Designing an antibody Fv against ribosomal protein uL24

The chemical problem at this site on Saccharolobus solfataricus large ribosomal subunit protein uL24 was its mix of charge and grease. Exposed leucines and isoleucines lay among many lysines and arginines, so a binder had to cover hydrophobic patches without burying positive charges unpartnered.

Target sequence: MVSLKPSKQRKLLYTLPLHQRKKLLVAKVSDDIASQYGIKRIRVRKGDTVRVMRGGNSGKEGKVVEVNTKTGRLAIEGITRKKVDGTPVYVWIHASKVMITKLDLSDPRRREKLEKSKK

Starting Fv: VH: QVQLVESGGGVVRPGRSLRLSCAASGFTFSDYYMNWVRQAPGKGLEWVAYINSDGSDKYYRDSVKGRFTISRDDSKNTLYLQMNSLRTEDTAVYYCARLHIEIDEEFGPSLGMDVWGLGTTVTVSS VL: DIVMTQSPLSLSVTPGEPASISCRSSQSLEDDYGNDWLDWYLQKPGHSPQLLIYLASYRFSGVPDRFSGSGSGTEYTLKISRVEAEDVGVYYCMQLYQLPLTFGQGTKLEIK

Structure prediction before any mutation:
């Protein structure tokens, strides 16, 4: 539930349309990555290693195996739950709840953008 | 050419009203959040109010809430500030400012007040 | 309301020397996406404010690369690597994290 509460704490980001915010695939990066490239956040990609920072799976780390661009959510290696029949399924976690600890640099265009960001 | 031009300032006695206007040109006005920011003589900047792009959301600093009304007319590319029950502490130069919104596919959203008007002076004195 | 505190409030610099201005917020300006919602503005004498830095560290279009921003959480810094005469004016930080938007007190930069 997205709420524009009448409290004193109205965050400006939440005044943007929900459909724009819901699809964001951007996550913050670890201090090592931030120092190396001069960035604080980047779009998460399949193959990145992420740590869950919030929620019931907080502290778990794994490689991103799937990205849902419609929901902004990630499937992470090793983070699953069991269905009633015992079948493991991924717990889908929003990009805003994770931190990237290792970048997948196989895409040369991503490498190029990261090199341009260095300060 | 991107431009904001304020008008409607003047000298009035306490308790009176003024309506400020801000004429926008050179950009698609309806795409942007708009703000009023004021500066009392010899003082710093003070945010007053904002209105979102479709006019459905407005927010005011506490000291002007209930007295000031921000509005927009997208057909005229104009932002307004209706100032009622003016007080001497409302004396300031009033700026309108465009809130830039950029959503980058790789790095996400950013916002900043990237275009400012020249300001219009409001003096409230006995 | 988030209180923004700048230091120093006044700064006198020899041309060609560096300058550094700090800004502290009463609470964190960092969101869950890793953004620090802090801008830097310059108001030159007799002019309206102009945007220099957004999201704490990104230079706005047309801003010389001698300007740089850094910091996170509650502490932010604007640096000018070599001050020029055109840099005189009052520098403001402003938080865009939550409403109401709030400015620091301003830092007046002068040339010695």

All structures and outcomes here were computed, and experiments might show otherwise. HC and LC mark the binder's heavy and light chains, and numbering is sequential along each chain. Each mutant was made from, and compared with, the current lead, initially the starting Fv.

1. LC Y97L, in CDR-L3, was predicted to bind about as strongly as the current lead. Tyrosine lay against target K11 and hydrogen bonded to it. Leucine lost those contacts but kept the main-chain hydrogen bond to target L12, while HC L111 gained packing against that same leucine, possibly compensating. The swap was not kept.

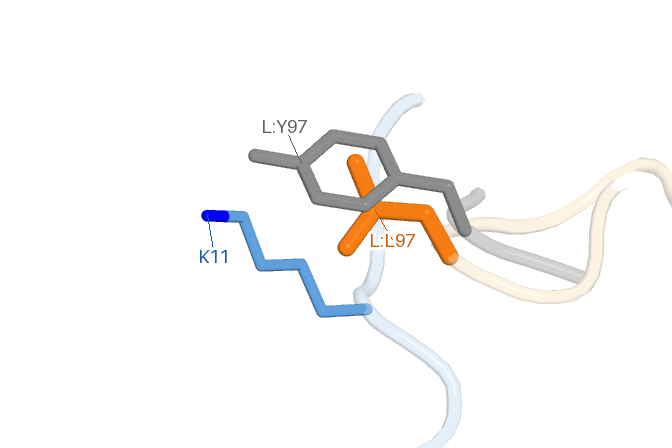
LC Y97L beside target K11, with the old side chain gray, the new one orange and the target's residues blue. Dashes in these pictures mark polar contacts in a single prediction; the text goes by what most predictions agree on, which may be fewer bonds.

2. With HC E105Q, in CDR-H3, the mutant probably ranked below the current lead in predicted binding. Glutamate only grazed target R43, and the glutamine mutant could not be placed reliably on the target. Negative charge may have helped near this basic patch even without a salt bridge.

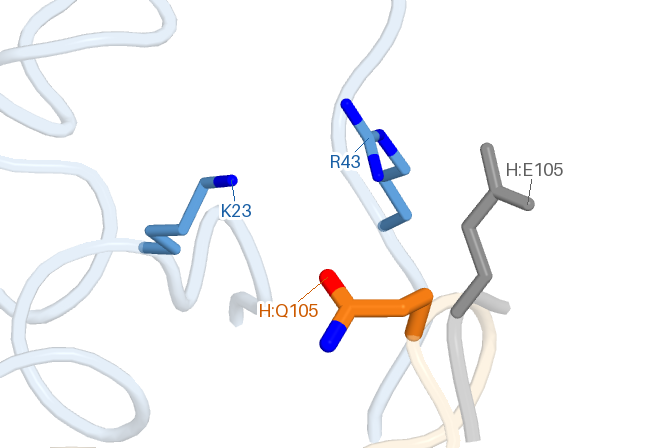
HC E105Q with target K23 and R43.

3. The HC F107Y form was predicted to grip the target less tightly. This CDR-H3 phenylalanine rested against target I39 and I42, and its backbone hydrogen bonded to target R41. The mutant's pose was uncertain, but an added hydroxyl plausibly suited that hydrophobic patch poorly.

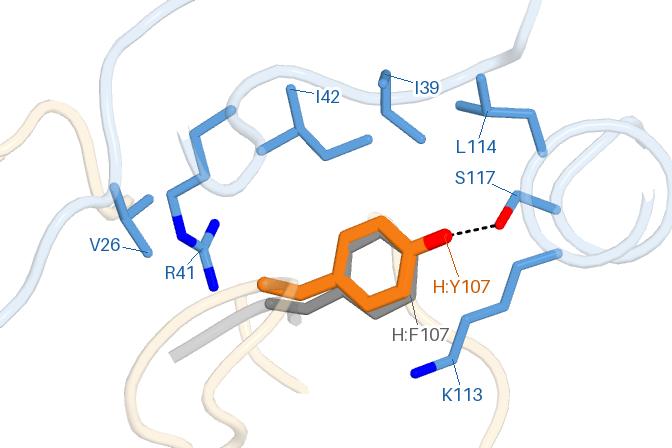
HC F107Y among target residues including I39, R41 and I42.

4. With HC E106N included, the binder was expected to underperform the current lead. This CDR-H3 glutamate formed a salt bridge with target R45, paired backbones with target R43 and leaned on target I42 and K113. Asparagine gave no dependable pose; being shorter and neutral, it could not have supplied the salt bridge.

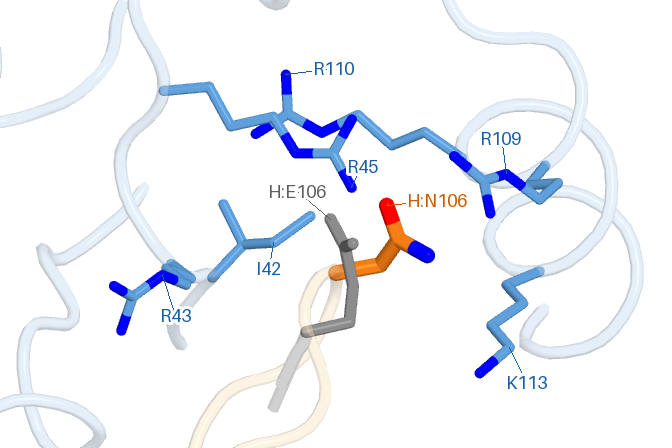
HC E106N among target residues including I42, R43, R45 and K113.

5. HC E105L hindered predicted binding. Leucine replaced the glutamate at the edge of target R43 and left the binding geometry unresolved. Taken with the glutamine mutant, this suggested that the charge mattered more than so faint a contact implied.

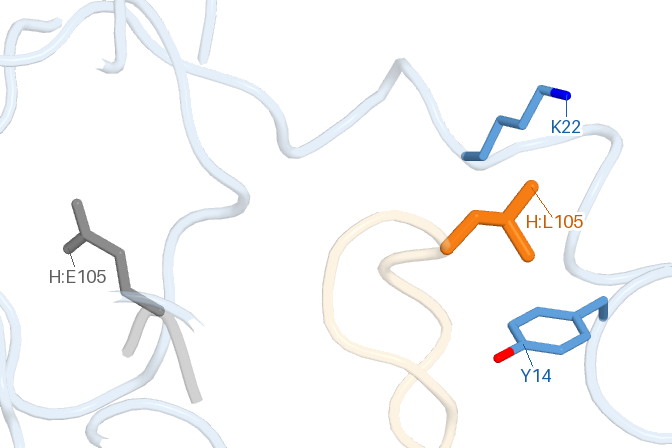
HC E105L with target Y14 and K22, the old binder overlaid on the new pose.

6. The HC Y33N mutant, in CDR-H1, looked like a worse binder than the current lead in the prediction. Tyrosine hydrogen bonded to both the backbone and side chain of target T15. Asparagine was presumably too short to do the same, though no trustworthy pose emerged to check this.

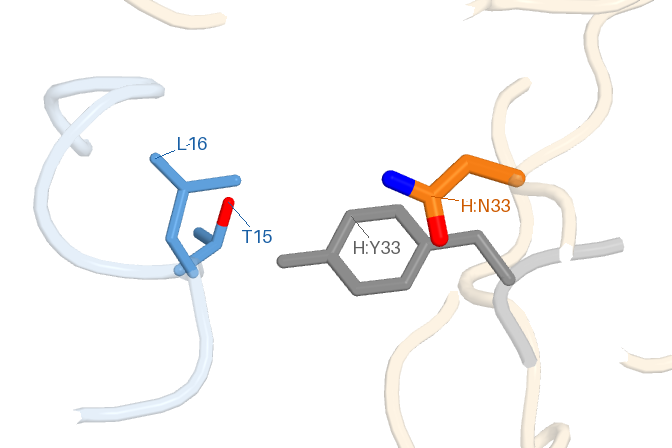
HC Y33N with target T15 and L16.

7. HC F107E was predicted to bind less strongly than the current lead. It removed the ring covering target I39 and I42, and its new contacts could not be assigned reliably. As with tyrosine, the likely trouble was polarity on a greasy patch, however basic the surroundings.

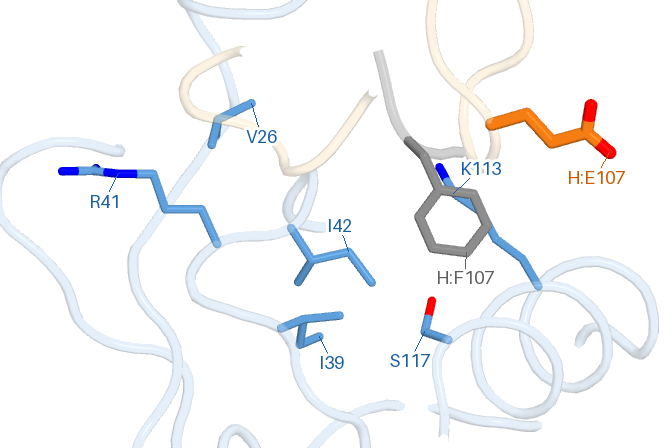
HC F107E among target residues including I39, R41, I42 and K113.

8. With LC N35D, in CDR-L1, the mutant ranked below the current lead in computed binding. Asparagine lay against target R41 and hydrogen bonded to it. Aspartate might seem a natural partner for arginine, but the complex became uncertain, leaving no dependable contacts to explain the loss.

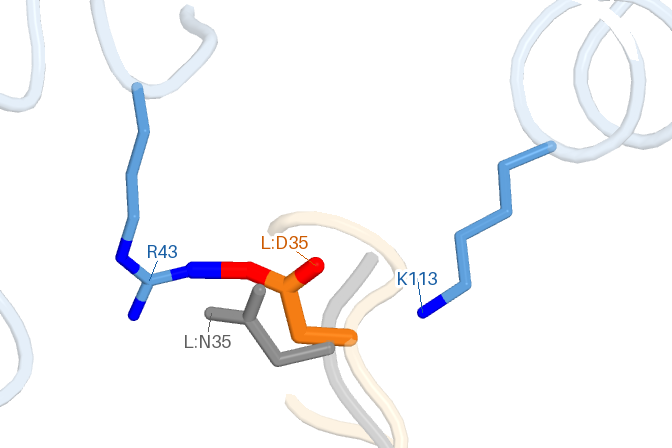
LC N35D with target R43 and K113, the old binder overlaid on the new pose.

9. The HC L111M form, in CDR-H3, was predicted to grip the target far more tightly. Leucine had only brushed target L12, whereas methionine settled against both target L12 and L13. HC P109 also gained contact with target L13, and HC Y33 with target L16. The longer, unbranched side chain apparently fitted this leucine-rich helix better and let its neighbours close in. This mutant became the current lead.

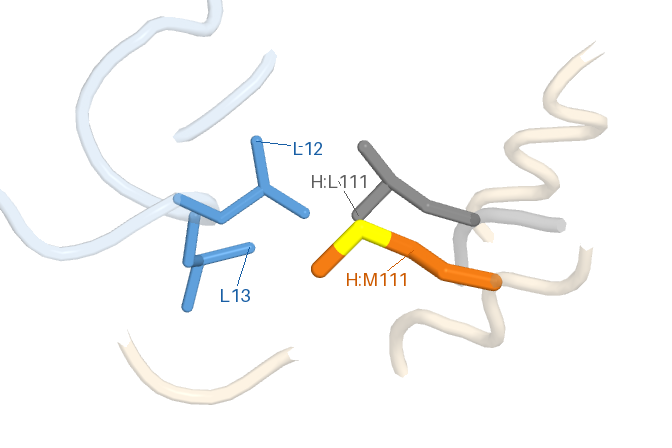
HC L111M with target L12 and L13.

10. With LC Y97W included, the binder was expected to underperform the current lead. Tryptophan kept the packing against target K11 and the backbone bond to target L12, but lost the hydrogen bond to the lysine. LC Y33 also lost contact with target H94. Gains elsewhere, including a salt bridge from HC D104 to target K113, evidently did not compensate.

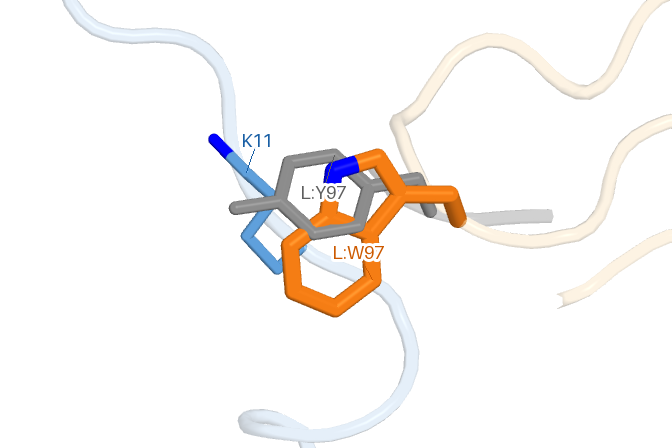
LC Y97W with target K11.

11. LC Y97L, now in the HC M111 background, hindered predicted binding. Leucine still contacted target K11 and paired backbones with target L12, but lacked the hydrogen bond to the lysine. HC Y33, Y50 and I103 lost packing against target L16, L12 and Q20, respectively, despite new LC contacts with target K40 and K119. Since this swap had been neutral earlier, its cost seemed to depend on the surrounding interface.

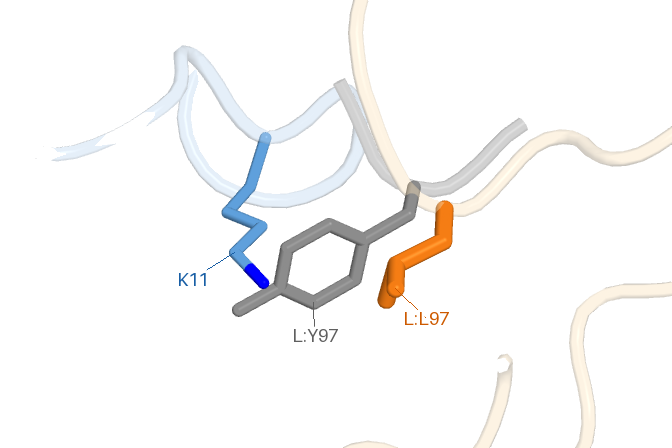
LC Y97L with target K11.

12. The HC I103V mutant, in CDR-H3, was modelled as probably a worse binder than the current lead. Isoleucine rested on target Q20 and K23, and the smaller valine on target Q20 and L24. Polar contacts around CDR-L1 rearranged, and LC Y33 came away from target V26 and H94, so any penalty may have been partly indirect.

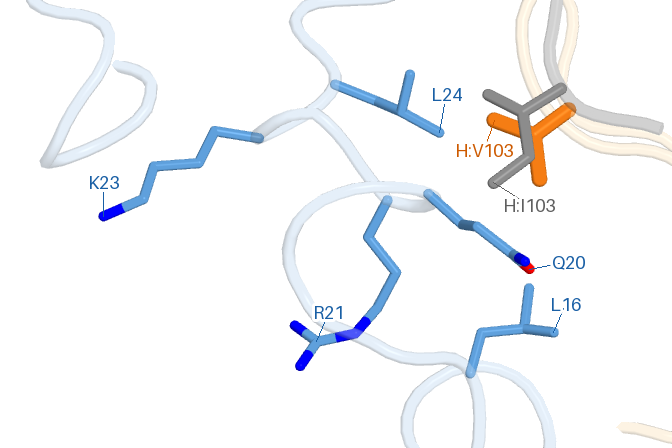
HC I103V among target residues including Q20, K23 and L24.

13. LC Y58Q, in CDR-L2, was predicted to bind about as strongly as the current lead. Tyrosine merely skimmed target G38, I39 and K40, and glutamine skimmed only the glycine, with mixed gains and losses elsewhere. The ring seemed to contribute little, and the swap was not kept.

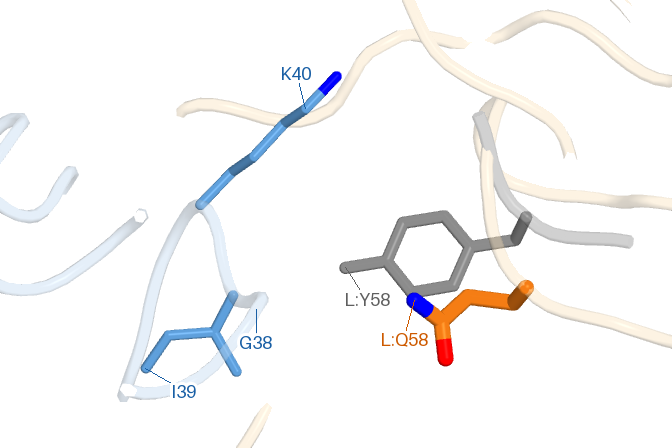
LC Y58Q with target G38, I39 and K40.

14. With HC Y33D, the mutant ranked below the current lead in predicted binding. Tyrosine had hydrogen bonded to target T15 and covered both it and target L16, while aspartate scarcely reached the threonine. HC Y50 picked up a hydrogen bond to target T15 without rescuing the result. Like asparagine, aspartate probably lacked the necessary reach and surface.

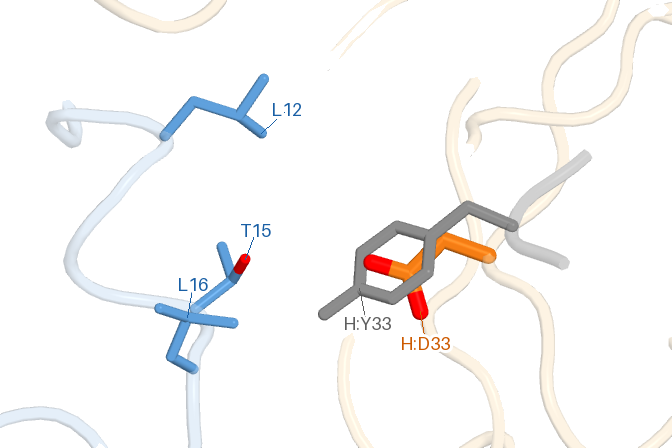
HC Y33D with target L12, T15 and L16.

15. The LC N35G form was predicted to grip the target more tightly. Glycine gave up asparagine's hydrogen bond and packing with target R41, keeping only a glancing contact, so the contacts did not explain the gain. Perhaps CDR-L1 preferred a backbone shape easier for glycine than for asparagine or aspartate. The swap joined HC L111M in the current lead.

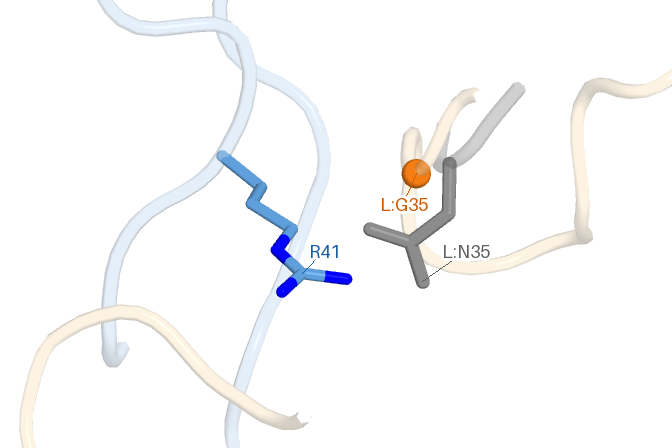
LC N35G with target R41.

16. With LC Y58E included, the binder was expected to outbind the current lead slightly. Tyrosine had no consistent target contact in this background, whereas glutamate formed a salt bridge with target K119, and LC L55 gained packing against target R41. Since glutamine had made little difference in an earlier lead, charge was the likely benefit. The swap was kept.

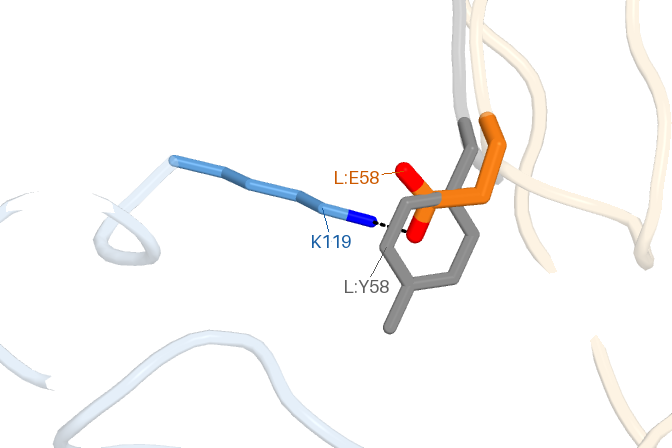
LC Y58E with target K119.

The best design combined HC L111M, LC N35G and LC Y58E. It was predicted to bind far better than the starting Fv, with a confidently modelled interface.

Final Fv: VH: QVQLVESGGGVVRPGRSLRLSCAASGFTFSDYYMNWVRQAPGKGLEWVAYINSDGSDKYYRDSVKGRFTISRDDSKNTLYLQMNSLRTEDTAVYYCARLHIEIDEEFGPSMGMDVWGLGTTVTVSS VL: DIVMTQSPLSLSVTPGEPASISCRSSQSLEDDYGGDWLDWYLQKPGHSPQLLIYLASERFSGVPDRFSGSGSGTEYTLKISRVEAEDVGVYYCMQLYQLPLTFGQGTKLEIK

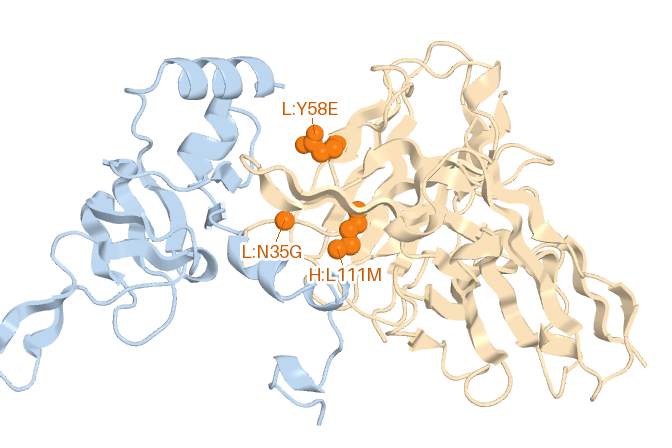
The whole final complex, with the target pale blue, the binder pale orange and side chains that differ from the start as orange spheres.

The predictions favored hydrophobic side chains on the target's hydrophobic patches: above all methionine at HC 111 against target L12 and L13, along with phenylalanine at HC 107 against target I42 and probably isoleucine at HC 103. They favored tyrosine where packing and hydrogen bonding came together, at HC 33 against target T15 and, once HC M111 was present, at LC 97 against target K11.

Negative charge was favored at particular spots: glutamate at HC 106 facing target R45 and K113, at HC 105 beside target R43 and, modestly, at LC 58 facing target K119. LC 35 did best as glycine. The changes to avoid were adding polarity at HC 107, shortening HC 33 and neutralizing HC 105 or 106. Basic as this target was, acids at HC 33, HC 107 and LC 35 all weakened predicted binding.